# Side Chains at the Interface of a Phage Protein Nanobody

The target is a phage protein from a Bacteroidota bacterium, possibly one domain of it.

Target sequence: MKQITIEKLKPGDQIFAFDWSLQKWIKCKVNQIEKYVITLENIEGNLKGFVFYEMPETLTNPDYYKQAG

The starting binder, a nanobody: QVQLVESGGGLVQAGGSLKVSCAASGRGFSLYFFAWFRQAPGKEREFVSGIDYRGDTHYADSVKGRFTISRDNTKNTVSLQMDSLKPEDTAVYYCAASLLRSLKEYRESFFDYWGQGTQVTVSS

Backbone model:
Amino acid sequence: MKQITIEKLKPGDQIFAFDWSLQKWIKCKVNQIEKYVITLENIEGNLKGFVFYEMPETLTNPDYYKQAG
Amino acid sequence: QVQLVESGGGLVQAGGSLKVSCAASGRGFSLYFFAWFRQAPGKEREFVSGIDYRGDTHYADSVKGRFTISRDNTKNTVSLQMDSLKPEDTAVYYCAASLLRSLKEYRESFFDYWGQGTQVTVSS
Repeated sequence: MKQITIEKLKPGDQIFAFDWSLQKWIKCKVNQIEKYVITLENIEGNLKGFVFYEMPETLTNPDYYKQAG
Repeated sequence: QVQLVESGGGLVQAGGSLKVSCAASGRGFSLYFFAWFRQAPGKEREFVSGIDYRGDTHYADSVKGRFTISRDNTKNTVSLQMDSLKPEDTAVYYCAASLLRSLKEYRESFFDYWGQGTQVTVSS
């Protein structure tokens, strides 16, 4: 898994988000990319389907997010 | 969707302590940014304290050192311990939640879910 490059990110991409409560990487899908906010959706686990939002600069931090492949 | 219900408000003497709590129901407690806001009569609602999904805490300058926010992912509760209370802390205290995980500004428009509020009154 590798660090996310925002310029290459597009809706439909799958990424991993670190779940601090579970201490695990959870696969999620990029639903929408806006200038200051990215919409994500968990696609596995107990919270499958749960939508949340993140700032682009945080998505590039490999402690919190990684691209799958 | 999360539903938020505050409790623990009341009347307390200046210099005293009070704990307010927020019970959250619904999915995804561990993923929310939770905050306490307050509104005194005739004033705008203002940010008091926040706790992000990682557990990192944030405080308004006016309460720093006196208030402590915490979350319990087992009980799905958020708490605000308020020490060294002053009459100017008198307000309705609201629990709020956001799915925007990297908040840098704590404006009420960033919070989509709100409780009904609990009154805290600090007497001289």

Residues are numbered sequentially along each chain. Every structure and every effect described here is computed by a prediction model, not measured, and real binding may differ.

## CDR2 and CDR3, facing W20 and F52

The first mutant is R54V+L99I. Binder R54, in CDR2, lies against target W20 and Y64. Binder L99, in CDR3, nestles among target F50, F52 and Y53, and its backbone H-bonds with the backbone of target Y53.

Together the two swaps are predicted to impair binding badly, so the start remains the running best. The model can't place either new side chain with confidence, which leaves no contacts to compare. Valine is shorter than arginine and uncharged, so it probably reaches W20 and Y64 less well, but this pair can't tell us which swap does the harm.

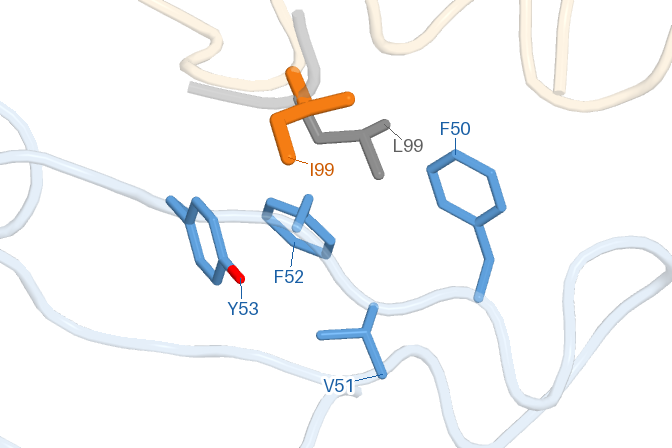
Close-up of L99I near target F50, V51, F52 and Y53, with the old side chain gray, the new one orange and the target's residues blue. In every panel, a dashed line is a polar contact in that particular model; the text goes by what most predictions agree on, which may be fewer bonds.

Next comes Y53M+R101Y. Binder Y53, in CDR2, sits against target W20. Binder R101, in CDR3, rests on target F52, and its backbone H-bonds with the backbone of target Y53.

This mutant scores below the running best. M53 only grazes W20, while Y101 keeps both of R101's contacts. Elsewhere, binder R27 loses its packing against target L47. The thinner contact with W20 may be part of the cost, though with two swaps made at once that stays a guess.

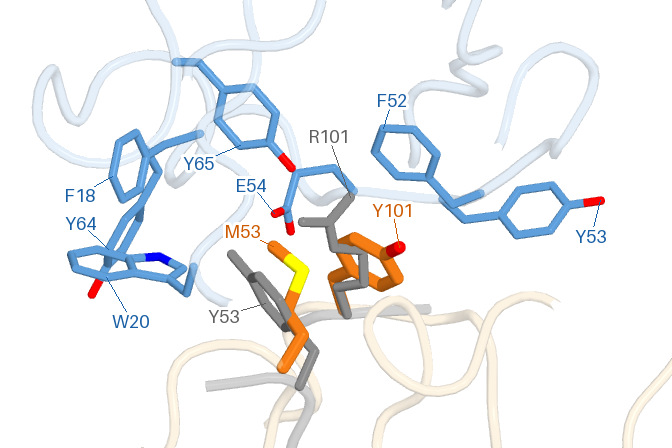
Close-up of R101Y and Y53M, with target F18, W20, F52, Y53, E54, Y64 and Y65.

## CDR1 and CDR3, around F50

Now a single swap in CDR1, Y32I. Binder Y32 stacks its bulk against target F50.

Predicted binding is weaker, and the start is still the running best. I32 still touches F50, and binder R101 even gains an H-bond to the backbone of target F18. On the other side of the ledger, R27 loses F50 and S102 loses target M55. A likely reason is that isoleucine has no aromatic ring to offer the ring of F50.

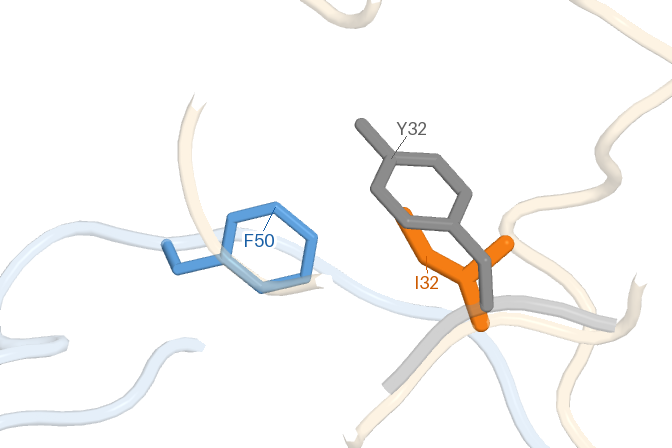
Close-up of Y32I beside target F50.

Back to CDR3 with L99I+L100Y. L99 has the contacts we met earlier: F50, F52 and Y53 on the target, plus the backbone pairing. Its neighbor L100 touches target Y53 and E54.

This time predicted binding is about level with the running best, which stays in place. I99 gives up F50 but keeps F52, Y53 and the backbone H-bond. Y100 keeps Y53 and trades E54 for V37, while S102 loses M55. Perhaps the gains and losses roughly cancel.

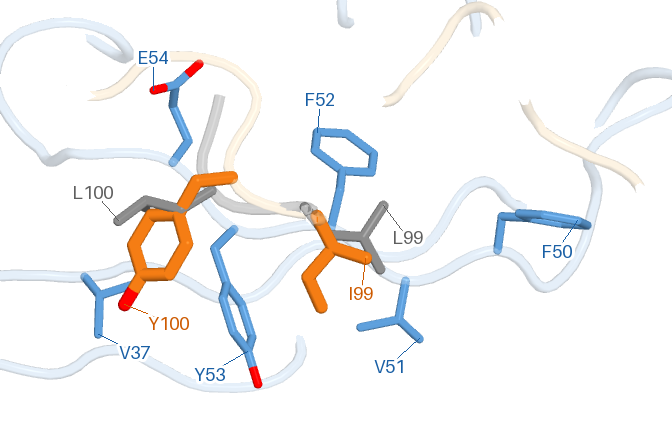
Close-up of L99I and L100Y, with target V37, F50, V51, F52, Y53 and E54.

## CDR1, at the N46 to K48 loop

Binder R27, in CDR1, H-bonds to the backbone of target N46 and K48 and also lies against L47 and F50. The mutant is R27K, which keeps the positive charge.

It is predicted to bind more weakly, and the running best doesn't change. The model has no reliable placement for K27, so the new contacts are unknown. Lysine has a smaller polar end than arginine and can make fewer H-bonds, which may be why charge alone doesn't suffice.

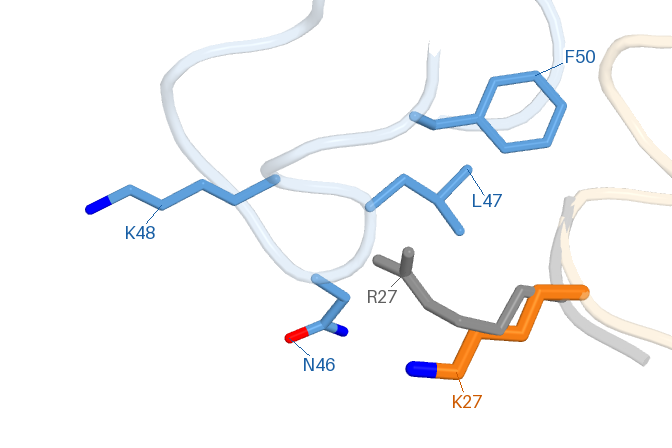
Close-up of R27K, with target N46, L47, K48 and F50.

The same position again, now R27L, made on the same running best. The arginine's contacts are those just described, and leucine offers grease without charge.

R27L also scores below the running best, which holds. Again the model gives no trustworthy placement for the new side chain. Leucine could in principle lie against L47 and F50, but its side chain can't H-bond to the loop's backbone, and that is the likely loss.

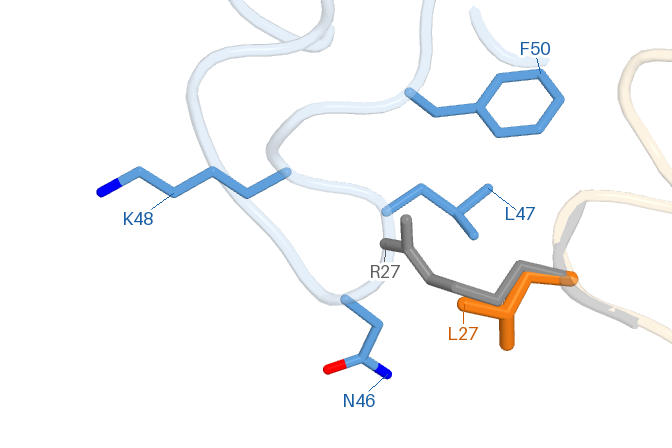
Close-up of R27L, with target N46, L47, K48 and F50.

## CDR3, along Y53 to E57

Three swaps arrive together in R54K+L99F+R101K. In the running best, R54 covers target W20 and Y64, L99 sits among F50, F52 and Y53, and R101 rests on F52. Both L99 and R101 also pair by backbone with target Y53.

The mutant is predicted to impair binding severely, and it is set aside. None of the three new side chains is placed with confidence. Phenylalanine is bulkier than leucine and may crowd its spot, but nothing here separates it from the two lysines.

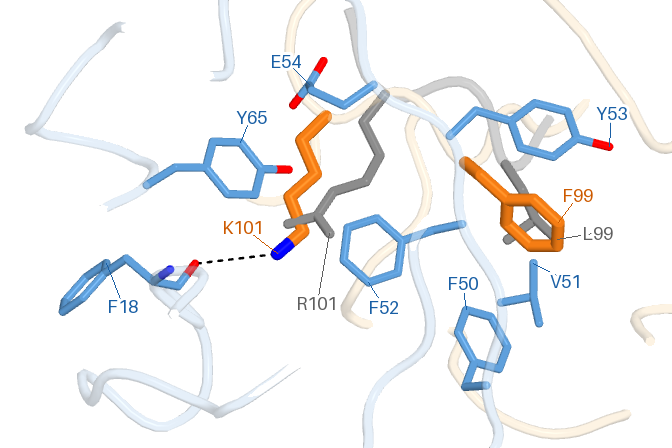
Close-up of R101K and L99F, with target F18, F50, V51, F52, Y53, E54 and Y65.

The next mutant is L100H alone. L100, in CDR3, touches target Y53 and E54.

L100H is predicted to bind far more tightly, and it becomes the running best. H100 keeps target Y53, leaves E54 and reaches V37, while R27 loses its contact with F50. Histidine is both polar and aromatic, which may suit target Y53. Still, the contacts don't explain so large a gain: Y100 touched the same two residues, alongside L99I, without one.

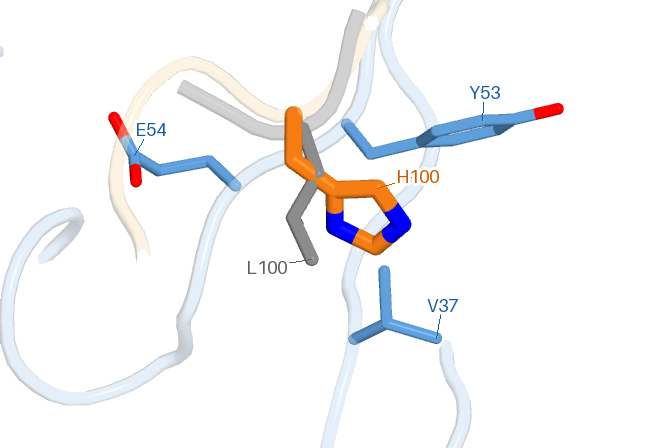
Close-up of L100H, with target V37, Y53 and E54.

On that new background comes K104R. Binder K104, further along CDR3, lies against target M55 and forms a salt bridge with E57.

Predicted binding is essentially unchanged, so the running best stays. R104 keeps both contacts. That makes sense, since lysine and arginine carry the same positive charge toward the acidic E57.

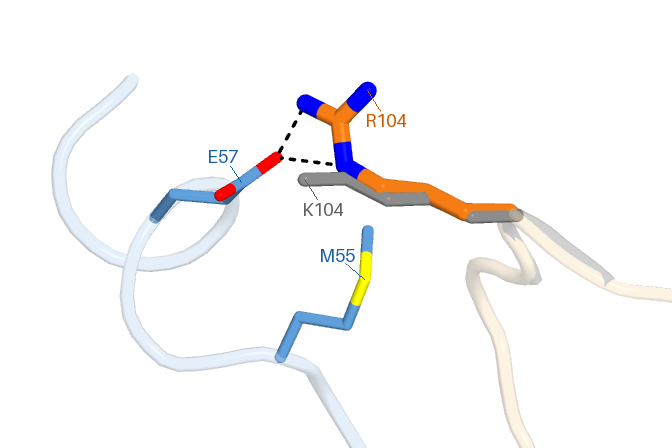
Close-up of K104R, with target M55 and E57.

## CDR1, over L47 and F50

G28A+Y32M stays within CDR1. Binder G28 only brushes target L47 and F50, while Y32 packs against F50.

The mutant scores far below the running best, which is kept. A28 now makes real contact with F50, but M32 has no lasting hold on the target, and R27 loses L47. Losing the aromatic ring at 32 is a plausible cause, in line with Y32I, though G28A may contribute.

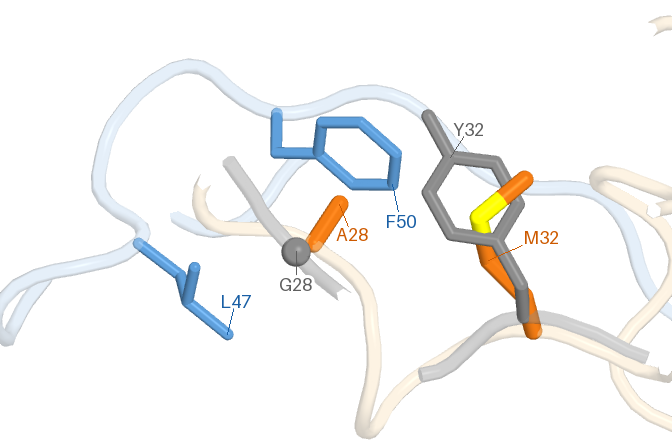
Close-up of G28A and Y32M, with target L47 and F50.

The next mutant is L31Y+S102I. Binder L31, in CDR1, packs against target L47 and F50. Binder S102, in CDR3, H-bonds to target E54 and T58 and touches M55.

Predicted binding is stronger, and this mutant becomes the running best. Y31 H-bonds to target D19 and N42 and spreads over D19, N42, L47, F50 and F52. I102 merely skims M55. Around them, binder Y53 and R101 each gain an H-bond to the backbone of target F18, and R101 gains another to Y65. In exchange, R101 loses its backbone pairing with target Y53, and K104 loses its salt bridge with E57. Tyrosine's ring and polar hydroxyl probably suit this mixed patch, but the share owed to S102I is unknown.

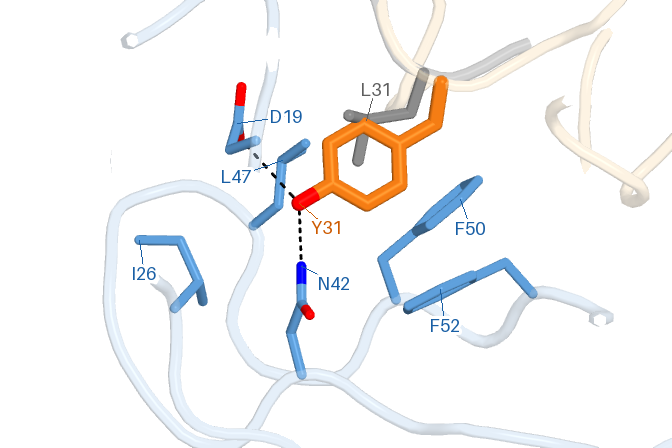
Close-up of L31Y, with target D19, I26, N42, L47, F50 and F52.

## CDR1, CDR2 and CDR3, around W20

Y53T+K104R+F110L builds on that. Binder Y53 now H-bonds to the backbone of target F18 and lies against W20. K104 and F110, both in CDR3, have no steady contact with the target.

The mutant is predicted to improve binding, and it takes over as the running best. T53 keeps W20 but loses the H-bond to F18. R104 forms a salt bridge with E57, L110 still touches nothing, and R101 now reaches W20 too. The restored pairing of opposite charges may help, although the three swaps can't be told apart.

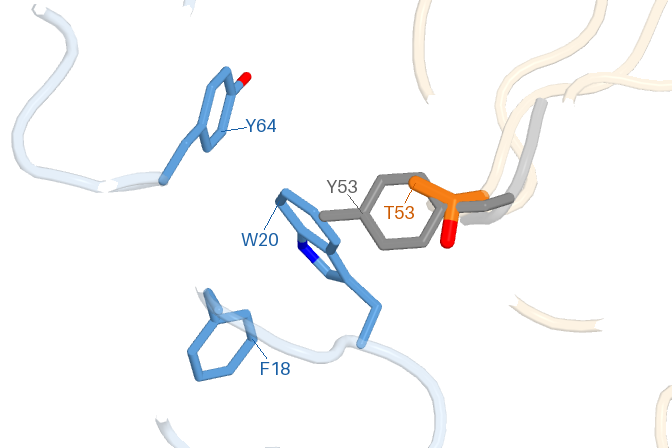
Close-up of Y53T, with target F18, W20 and Y64.

Now G28R+Y32L+T53D. G28 grazes L47 and F50, Y32 packs against F50, and T53 sits on W20.

Predicted binding is far weaker, and the running best is unchanged. The model is unsure where all three new side chains go. Leucine, like isoleucine and methionine before it, lacks the ring that Y32 gives F50, so that is one likely cost among three swaps.

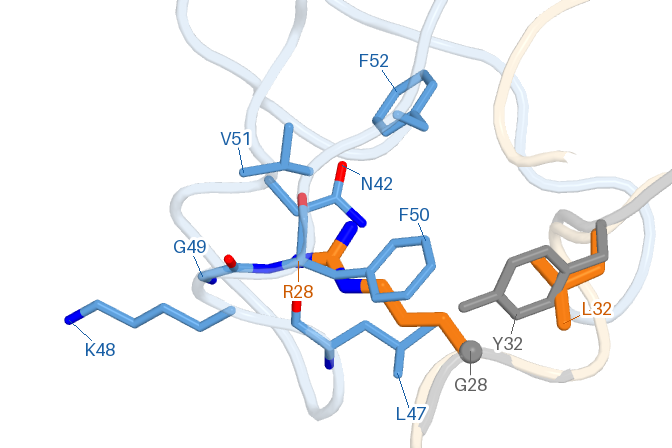
Close-up of G28R and Y32L laid onto the earlier design's pose, with target N42, L47, K48, G49, F50, V51 and F52.

G28T+S30K+L99E spans CDR1 and CDR3. G28 again only grazes L47 and F50, and S30 does much the same with target S21 and L47. L99 lies against target Y53 and pairs with it through the backbone.

This mutant is predicted to impair binding greatly, and it isn't carried forward. No new side chain has a dependable placement. Glutamate puts a negative charge where greasy leucine met a tyrosine, a probable penalty, but not one isolated here.

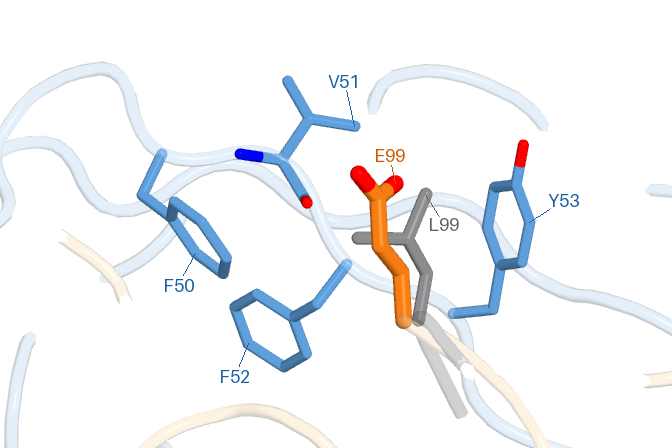
Close-up of L99E laid onto the earlier design's pose, with target F50, V51, F52 and Y53.

Next is Y31R+T53Y+R104K. Y31 holds D19 and N42 by H-bonds and covers L47, F50 and F52. T53 sits on W20, and R104 bridges to E57.

It scores far below the running best, which remains. R31 keeps only F50 and F52. Y53 returns to W20 and adds an H-bond to target E54, and R27 gains one to the backbone of L47. But K104 makes no steady contact, and R101 loses W20. The lost H-bonds to D19 and N42 probably matter, within a mixed set of changes.

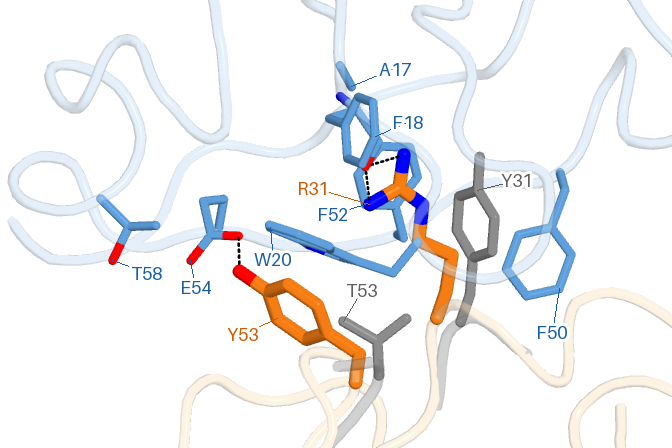
Close-up of Y31R and T53Y, with target A17, F18, W20, F50, F52, E54 and T58.

T53R tests that CDR2 position alone. T53's contact is W20.

Despite being a single swap, it is predicted to bind far more weakly, and the running best stands. R53 forms a salt bridge with target E54 and H-bonds to the backbone of target Y53, but it leaves W20. R27 and L99 gain F50, and R101 gains M55, while Y31 loses its H-bond to D19 and its packing on D19 and N42. The new charge pairing seems not to repay those losses.

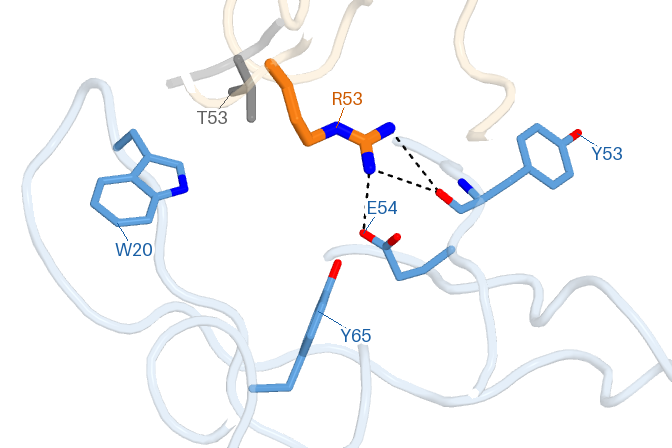
Close-up of T53R, with target W20, Y53, E54 and Y65.

Y31L+T53R+D112L repeats that swap in company. Y31 and T53 have the contacts already described, and D112, in CDR3, just brushes target Y53.

Predicted binding is again much weaker, and the mutant is dropped. The new side chains have no reliable placement. T53R is costly by itself and may account for much of this. Leucine at 31 also can't H-bond to D19 or N42.

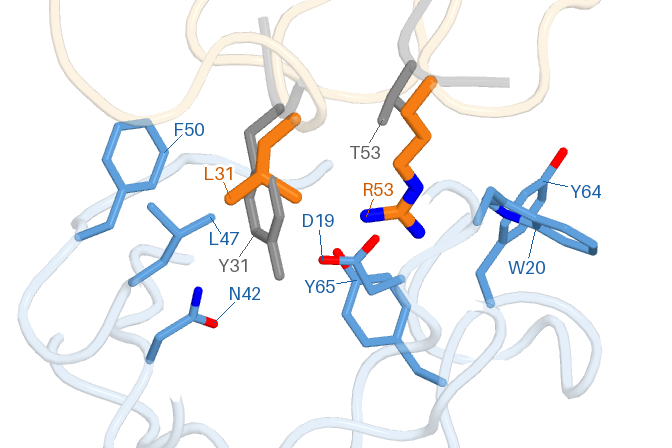
Close-up of Y31L and T53R, with target D19, W20, N42, L47, F50, Y64 and Y65.

## CDR3, between F18 and Y65

L99I+R101I changes two CDR3 neighbors. L99 touches target Y53 and pairs with its backbone. R101 H-bonds to the backbone of F18 and to Y65, and lies against W20 and F52.

The pair is predicted to impair binding strongly, so the running best survives. Neither isoleucine is confidently placed. The one at 101 has no charge and no side-chain H-bonds to give, which is the likelier fault, since L99I was part of a neutral pair earlier.

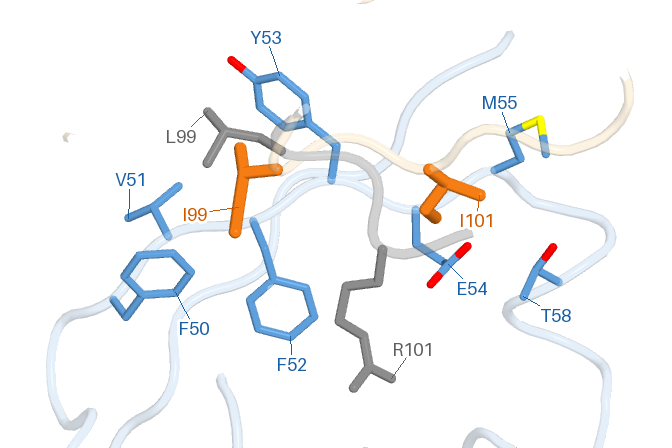
Close-up of R101I and L99I laid onto the earlier design's pose, with target F50, V51, F52, Y53, E54, M55 and T58.

## The design that stands

The overall best is therefore the mutant that brought in Y53T+K104R+F110L, on top of L100H and L31Y+S102I. It is predicted to bind far more tightly than the start.

Its sequence: QVQLVESGGGLVQAGGSLKVSCAASGRGFSYYFFAWFRQAPGKEREFVSGIDTRGDTHYADSVKGRFTISRDNTKNTVSLQMDSLKPEDTAVYYCAASLHRILREYRESLFDYWGQGTQVTVSS

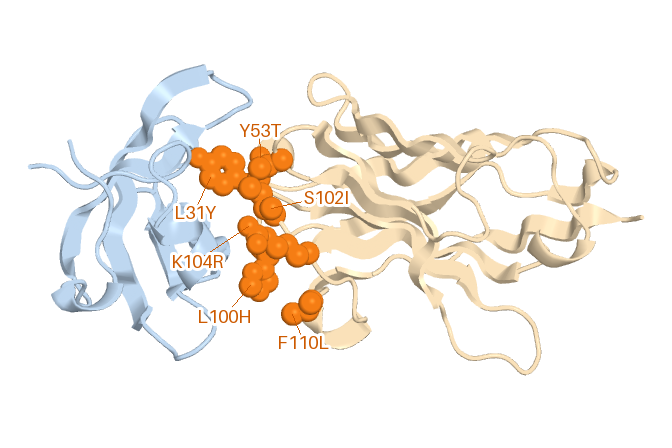
The whole final complex, with the target pale blue, the binder pale orange and the side chains that differ from the start as orange spheres.

## What this target wants from a binder

The predictions favor a polar, aromatic CDR1. Position 27 wants arginine for the N46 to K48 loop, as both lysine and leucine score lower alone. Position 32 wants tyrosine against F50: isoleucine alone is worse, and methionine and leucine fail in company. Position 31 also favors tyrosine, which can H-bond to D19 and N42 while covering the greasy residues nearby, though it was never tested alone.

In CDR2, threonine at 53 sits well on W20. Arginine there is clearly disfavored, even with a salt bridge to E54, and aspartate appears only in a failed group. Arginine at 54 is best left alone, since valine and lysine appear only in mutants that lose badly.

In CDR3, histidine at 100 is the clearest single gain, if a poorly explained one. Leucine at 99 is the safe choice: isoleucine is tolerated in one pair, while phenylalanine and glutamate occur only in failures. Arginine at 101 looks valuable, as tyrosine, lysine and isoleucine all come with losses, never tested alone. A positive charge at 104 suits E57, and lysine and arginine score alike when swapped alone. Isoleucine at 102 and leucine at 110 came with other swaps, so their own worth remains open.